# A nanobody interface with a HicB family antitoxin

The target was a type II toxin-antitoxin system HicB family antitoxin from Chloroflexota.

Target sequence: MAIYTVVLVPDRDKGGYSVSVPALPGLLTQGDTREEALDAACEAIAFHLECLAEEGTPIPSDDSVVGDPAGVGVLIELIEVPST

Starting nanobody, numbered sequentially along its chain: EVQLVESGGGLVEAGGSLRLSCVASGLTLSRYLIAWFRQVPGQEREFVSHILGKGDSTYYADSVKGRFTISRDNAKNAMYLQMNELKPDDTAVYYCAAVRLPRGALDDPRTYDFWGQGTQVTVSS

Predicted complex (target, then binder):
Amino acid sequence: MAIYTVVLVPDRDKGGYSVSVPALPGLLTQGDTREEALDAACEAIAFHLECLAEEGTPIPSDDSVVGDPAGVGVLIELIEVPST
Amino acid sequence: EVQLVESGGGLVEAGGSLRLSCVASGLTLSRYLIAWFRQVPGQEREFVSHILGKGDSTYYADSVKGRFTISRDNAKNAMYLQMNELKPDDTAVYYCAAVRLPRGALDDPRTYDFWGQGTQVTVSS
Repeated sequence: MAIYTVVLVPDRDKGGYSVSVPALPGLLTQGDTREEALDAACEAIAFHLECLAEEGTPIPSDDSVVGDPAGVGVLIELIEVPST
Repeated sequence: EVQLVESGGGLVEAGGSLRLSCVASGLTLSRYLIAWFRQVPGQEREFVSHILGKGDSTYYADSVKGRFTISRDNAKNAMYLQMNELKPDDTAVYYCAAVRLPRGALDDPRTYDFWGQGTQVTVSS
């Protein structure tokens, strides 16, 4: 199991959240609710870690430093992800 | 040899629908992150949507969210883009793309290693 910081940004027009992962730049997911967005993030991170492991690439640690949220409704969460 | 082949493009009236297909050979899509991009001549390729090779996680550009739906069928080694409520601004060549281990942003075309040759979508007003 590994723990990653995720940043949820609300979609004011369509509802739901877009999710980014500071330790895994470029990885993006979406969900219609907070819970769905976190589930999508967990799935996307797990997929990415599988790819890294299969290629022998070191798995990044979550040593992200995220400052105070500046945007309205932005959430910063910690999630636990299966690791291989 | 890896090939990605798009199909399903065509001419459609504004408000109409099209379904694009991308069929892969030489790679197994379930092991890749796969995406649709589009390009108008003289402009850079624009991100449309991506989907994981496994699971249900999808992501859409703001301009298409709510109108387009990406999906895949791993048994057929294919990815799809259902395009509803089409607008003239959706007119472009649509490309499918794939990457195993992205080294950059997933909405950046430079992140992707494999590309199809494109299918034209034209939306008339």

All structures and changes in binding described here were predicted computationally, and none was confirmed by measurement.

## CDR2 and CDR3 along the target helix

In the first trial, tyrosine in place of the binder's Leu101 was predicted to strengthen binding. The leucine, in CDR3, had rested against target Leu52 and Glu55, whereas the tyrosine lay against Cys51 and Glu55. Binder Leu33 also gained contact with target Phe47 and His48. A ring with a polar tip plausibly suited this partly nonpolar, partly acidic surface. The variant became the parent sequence, the best design so far and the basis for further substitutions.

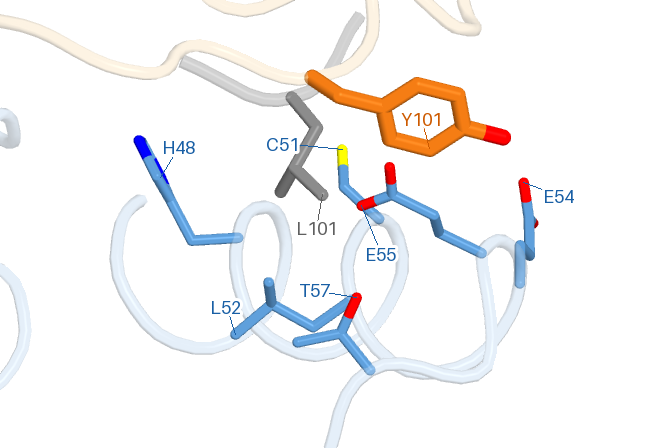
Tyrosine (orange) in place of binder Leu101 (gray), with target residues in blue, including Cys51, Leu52 and Glu55. Dashes in these pictures mark polar contacts in a single prediction; the text counts only contacts that most of the models share.

With tryptophan in place of the binder's Leu52, predicted affinity fell far below that of the parent sequence. This CDR2 leucine had nestled against target Glu43, Ala44 and Phe47, and the variant could not be placed reliably on the target. The indole was probably too bulky for the site.

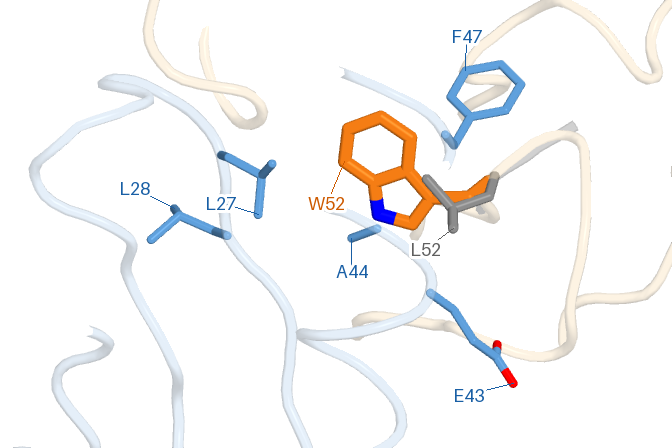
Tryptophan in place of binder Leu52, near target Glu43, Ala44 and Phe47.

When arginine was put in place of binder Tyr101, binding was expected to be poorer. The arginine kept the contacts with target Cys51 and Glu55 and added a salt bridge to the latter, but binder Leu33 lost Phe47 and His48. Charge pairing apparently did not compensate for the weaker packing.

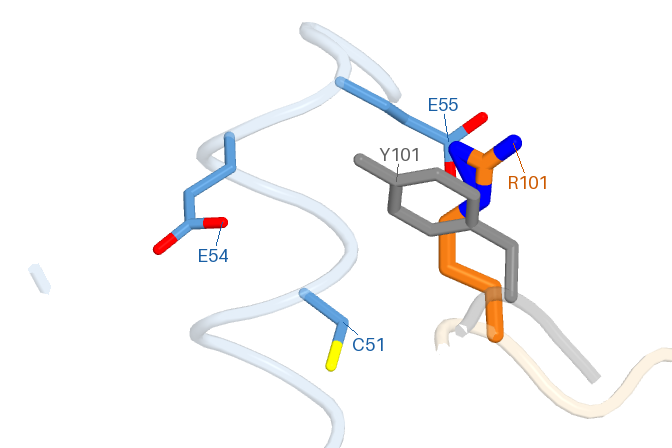
Arginine in place of binder Tyr101, beside target Cys51, Glu54 and Glu55.

The variant with phenylalanine in place of binder Tyr101 was predicted to bind worse. Its ring still met target Cys51 and Glu55, but binder Leu33 lost His48 and binder Arg103 lost a salt bridge to Glu55. The comparison suggested a role for the tyrosine hydroxyl, although no hydrogen bond accounted for it. Tyr101 was retained.

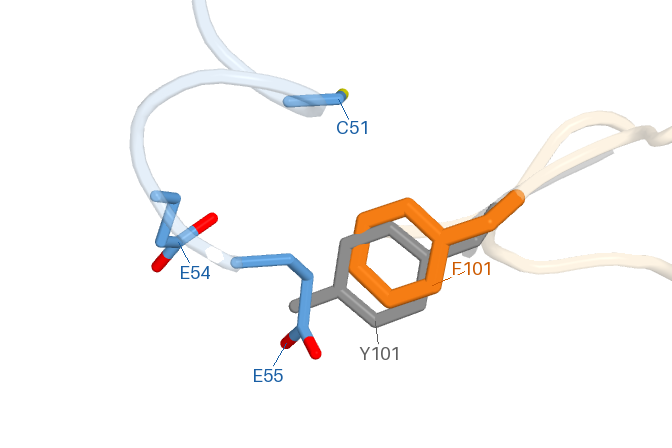
Phenylalanine in place of binder Tyr101, beside target Cys51, Glu54 and Glu55.

## Loop positions near target Phe47 and Glu54

In this binder, valine in place of Gly53 was predicted to reduce binding sharply. The CDR2 glycine had only grazed target Phe47, yet the variant had no dependable binding mode. The loop may have needed the clearance or backbone freedom that glycine provides.

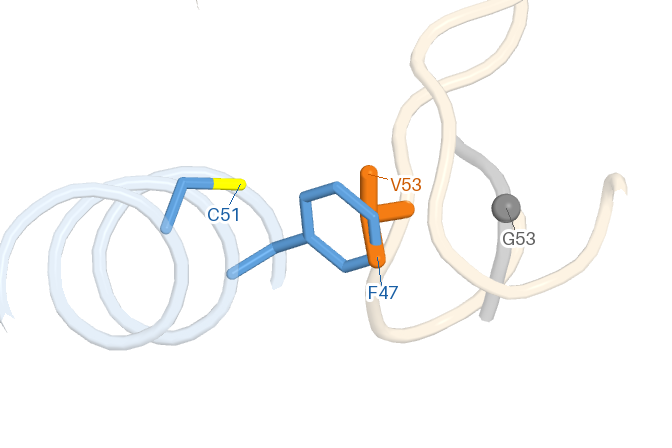
Valine in place of binder Gly53, laid onto the parent pose near target Phe47 and Cys51.

With leucine in place of binder Ser30, aspartate in place of Gly53 and arginine in place of Thr58, predicted affinity was greatly diminished. Ser30 and Gly53 had lain at the edge of target Phe47, while the Thr58 backbone had hydrogen-bonded to target Thr29 and Gln30. No credible complex emerged. Losing Gly53 might have sufficed, given the previous trial, but the effects could not be separated.

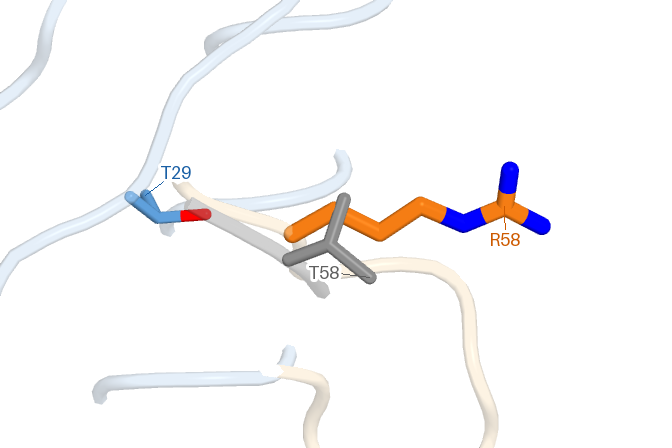
Arginine in place of binder Thr58, beside target Thr29.

If the binder carried valine in place of Arg31, histidine in place of Tyr101 and histidine in place of Gly104, binding was expected to be much poorer. The substitutions removed Arg31's salt bridge to target Glu54, changed the ring facing Cys51 and Glu55, and added bulk beside target Gly26. The variant's position on the target was uncertain, and no single cause could be assigned.

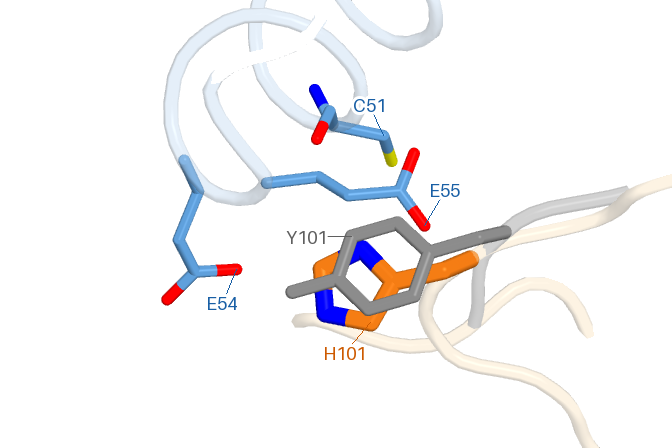
Histidine in place of binder Tyr101, near target Cys51, Glu54 and Glu55.

The variant with lysine in place of binder Arg100 was predicted to bind far worse. The CDR3 arginine had formed a salt bridge with target Glu54, and the lysine variant yielded no reliable complex. Since the charge was preserved, the reach or broad hydrogen-bonding head of arginine probably mattered.

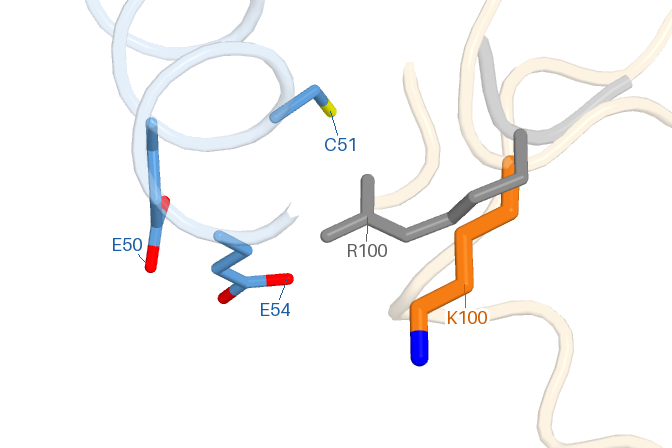
Lysine in place of binder Arg100, near target Glu50, Cys51 and Glu54.

Leucine in place of binder Arg100 was predicted to weaken binding severely. It could not pair with target Glu54, and the binding mode was again unresolved. Both trials pointed to a need for arginine itself, and the parent sequence stood unchanged.

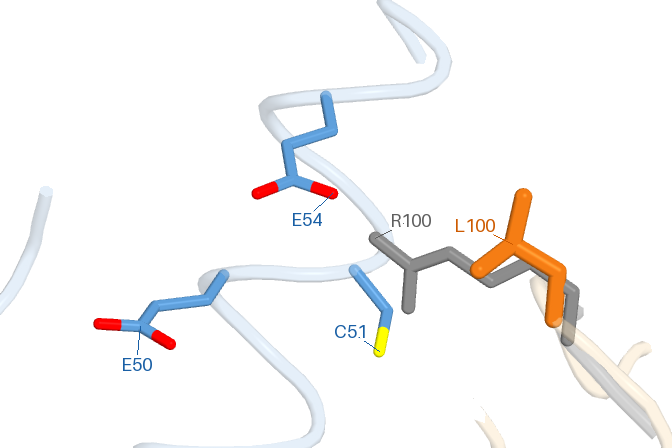
Leucine in place of binder Arg100, near target Glu50, Cys51 and Glu54.

## The surface around target Gly26 and His48

With leucine in place of binder Pro102, computed affinity improved over the parent sequence. The proline had only brushed target His48. The leucine reached Gly26, Leu27 and His48, and its backbone hydrogen-bonded to His48. Binder Arg100 gained a salt bridge to target Glu55, although binder His50 lost its hydrogen bond to the Leu28 backbone. The longer nonpolar side chain probably filled space that proline had left open. Leu102 was carried forward.

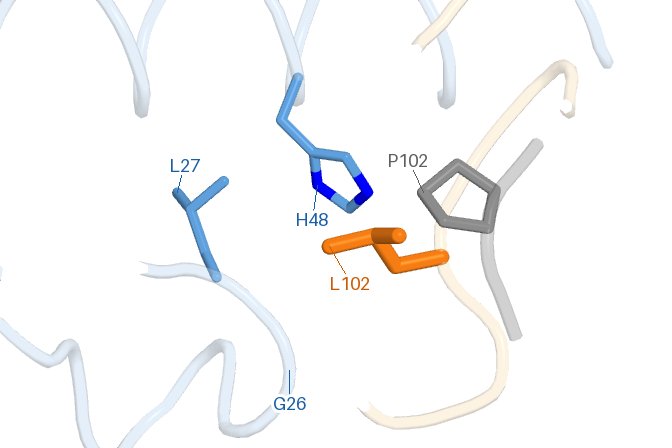
Leucine in place of binder Pro102, against target Gly26, Leu27 and His48.

When the binder received serine in place of Arg31, arginine in place of Tyr32 and tryptophan in place of Gly104, binding was expected to be far poorer. Arg31 had paired with target Glu54, while Tyr32 and Gly104 had made glancing contact with Phe47 and Gly26, respectively. No trustworthy complex was obtained. Crowding at position 104 was one possible cause, but it was not tested alone.

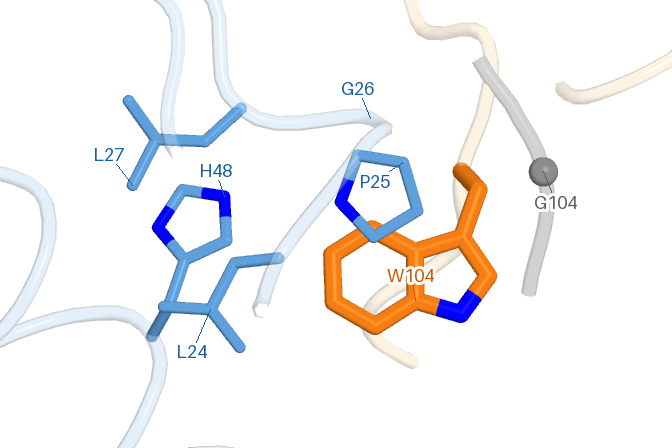
Tryptophan in place of binder Gly104, near target Pro25, Gly26 and Leu27.

The variant with tyrosine in place of binder Leu33 was predicted to bind about as well as the parent sequence. The CDR1 leucine had leaned on target Phe47 and His48. The tyrosine kept Phe47, reached Cys51 and hydrogen-bonded to His48. Meanwhile, the salt bridge to target Glu55 passed from binder Arg100 to Arg103. Gains and losses appeared to cancel, and the substitution was not adopted at this point.

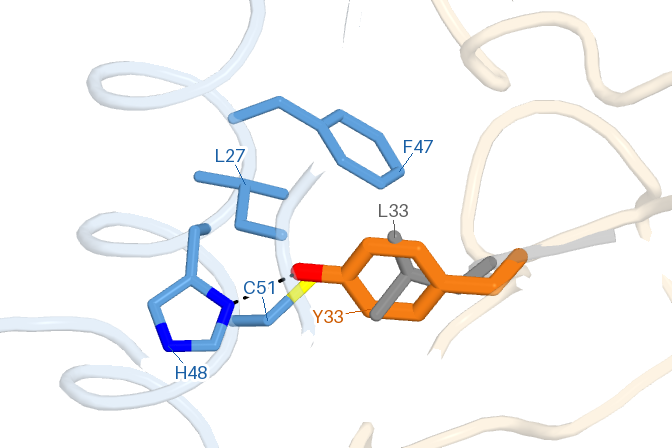
Tyrosine in place of binder Leu33, beside target Phe47, His48 and Cys51.

## CDR2 at target Glu43

In this binder, lysine in place of Gly55 was predicted to reduce binding greatly. The glycine had hardly touched target Glu43, whereas the lysine lay against it and made a backbone hydrogen bond, though no salt bridge. However, binder Leu52 lost Glu43 and Phe47, and binder Lys54 also lost Phe47. A side chain here seemed to unsettle the loop's fit against the helix.

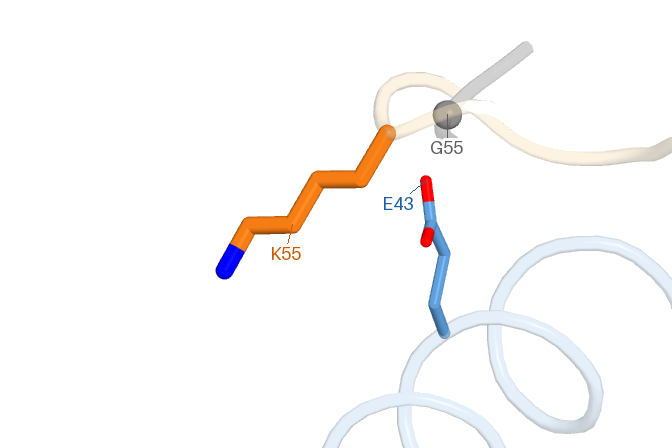
Lysine in place of binder Gly55, beside target Glu43.

With isoleucine in place of binder Leu52, serine in place of Gly55 and alanine in place of Thr58, predicted affinity dropped steeply. The isoleucine kept target Ala44 and Phe47 but lost Glu43, to which the serine now hydrogen-bonded. The alanine, like the threonine before it, made only slight contact. Binder Asp56 and Ser57 lost hydrogen bonds to target Glu43 and Ala40, respectively. This suggested a disturbed CDR2, without identifying the responsible substitution.

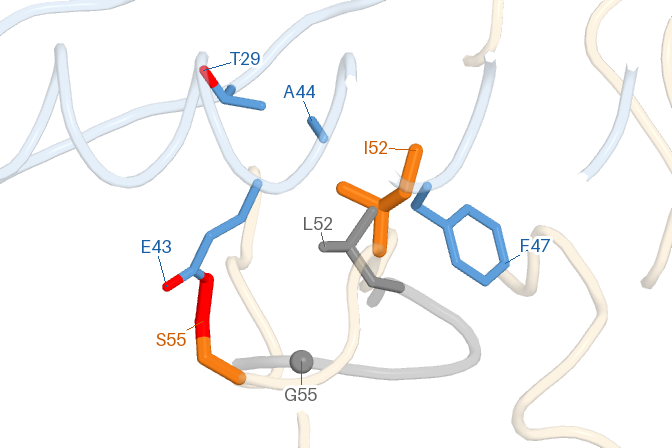
Isoleucine in place of binder Leu52 and serine in place of Gly55, near target Glu43, Ala44 and Phe47.

If methionine was put in place of binder Ser57, binding was expected to be much poorer. The serine had fitted closely against target Ala40, hydrogen-bonding to its backbone and to Glu43, and the variant could not be positioned with confidence. Methionine lacks a hydroxyl and was probably too long for this tight polar site. The parent CDR2 was therefore kept intact.

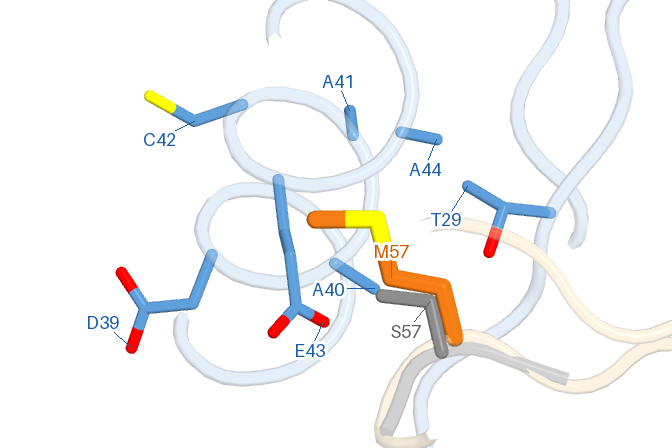
Methionine in place of binder Ser57, laid onto the parent pose near target Ala40, Glu43 and Ala44.

## CDR3 and CDR1 between target Gly26 and Glu55

The variant with tryptophan in place of binder Tyr101 was predicted to bind far worse. In the Leu102 parent, the tyrosine lay against target Leu52, Glu55 and Thr57. Tryptophan kept only Glu55, to which it hydrogen-bonded. In CDR2, Lys54 lost both target Phe47 and its salt bridge to Glu50, suggesting that the larger ring had shifted the binder.

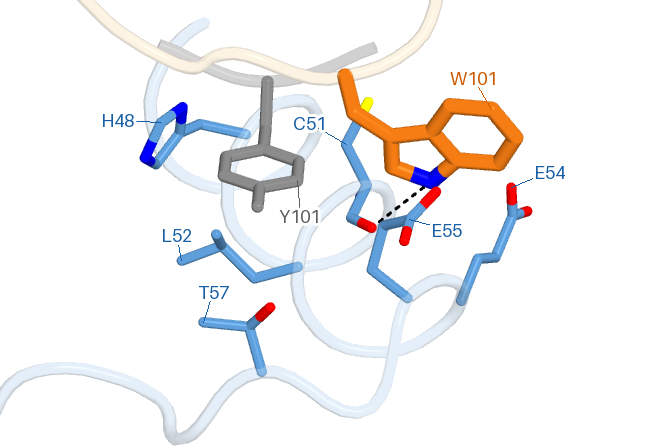
Tryptophan in place of binder Tyr101, near target Leu52, Glu55 and Thr57.

Histidine in place of binder Tyr101, now tested alone, was predicted to reduce binding. It hydrogen-bonded to target Glu55 but did not reach Leu52 or Thr57, and binder Arg100 lost its salt bridge to Glu55. The smaller ring apparently covered too little of the surface.

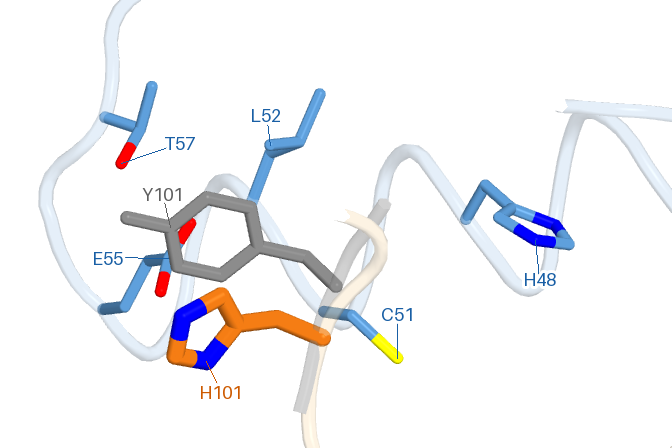
Histidine in place of binder Tyr101, near target Leu52, Glu55 and Thr57.

With leucine restored in place of binder Tyr101, computed affinity was lower than that of the parent sequence. The leucine contacted target Cys51, Leu52 and Glu55 but not Thr57, while binder Lys54 lost Phe47 and Glu50. The result agreed with the first trial, and Tyr101 remained.

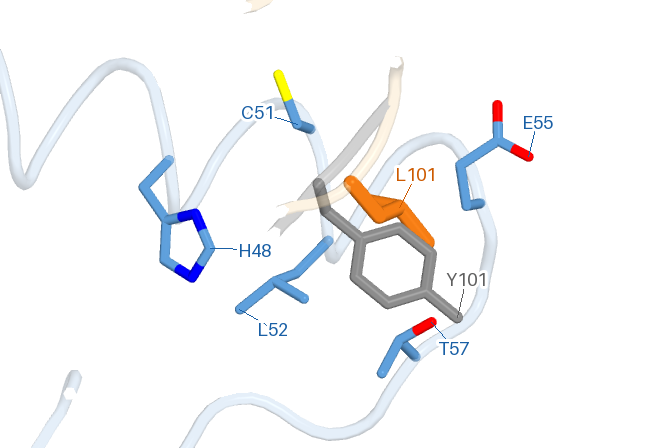
Leucine in place of binder Tyr101, beside target Cys51, Leu52 and Glu55.

When the binder carried lysine in place of Arg31, tyrosine in place of Leu33 and isoleucine in place of Leu106, binding was expected to be better. Lys31 gave up the salt bridge to target Glu54 and made only light contacts. Tyr33 lay against target Phe47 and hydrogen-bonded to His48. Ile106 preserved the backbone hydrogen bond to target Gly26 and added nonpolar contact with Leu28. Because Tyr33 alone had made little difference, the gain presumably involved the other substitutions or their combination. All three were kept.

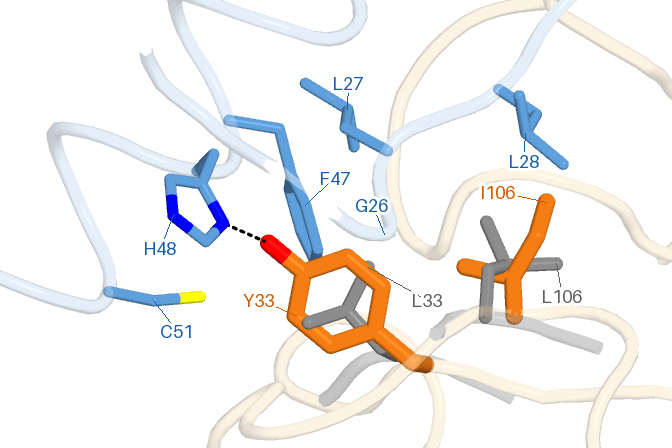
Tyrosine in place of binder Leu33 and isoleucine in place of Leu106, near target Gly26, Leu28, Phe47 and His48.

## The interface as a whole

The best design overall carried Lys31, Tyr33, Tyr101, Leu102 and Ile106. It was predicted to bind far better than the starting nanobody, and its interface was modelled with confidence.

Final sequence: EVQLVESGGGLVEAGGSLRLSCVASGLTLSKYYIAWFRQVPGQEREFVSHILGKGDSTYYADSVKGRFTISRDNAKNAMYLQMNELKPDDTAVYYCAAVRYLRGAIDDPRTYDFWGQGTQVTVSS

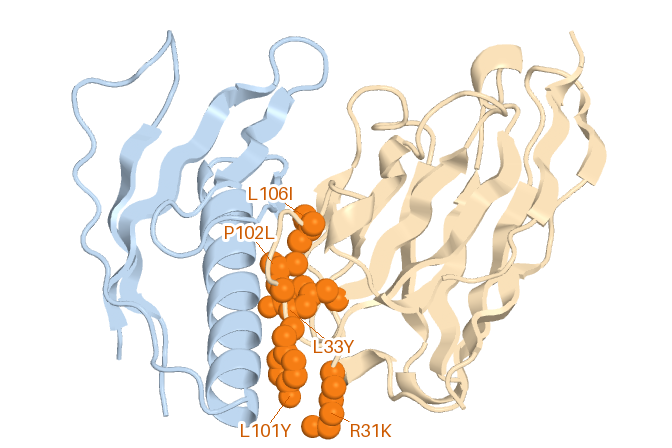
The final complex, with the target in pale blue, the binder in pale orange and side chains that differ from the start as orange spheres.

The predictions favored a compact CDR2, with Leu52 against target Glu43, Ala44 and Phe47, glycines at 53 and 55, and a small hydroxyl side chain at 57 for Ala40 and Glu43. Every variant altering those positions scored far worse. The modelled interface also retained binder Lys54 paired with target Glu50, binder residues 58 to 60 along target Leu28 to Gln30, and framework Lys65 paired with target Asp11.

In CDR3, the predictions favored arginine at 100 for target Glu54, tyrosine at 101 against Cys51 and Glu55, and leucine at 102 against Leu27 and His48. Leucine and tyrosine both served at binder position 33, facing target Phe47, while isoleucine at 106 was supported only in combination. The changes to avoid were added bulk in CDR2, lysine or leucine in place of Arg100, and substitutions that gained a polar bond at the expense of the surrounding packing.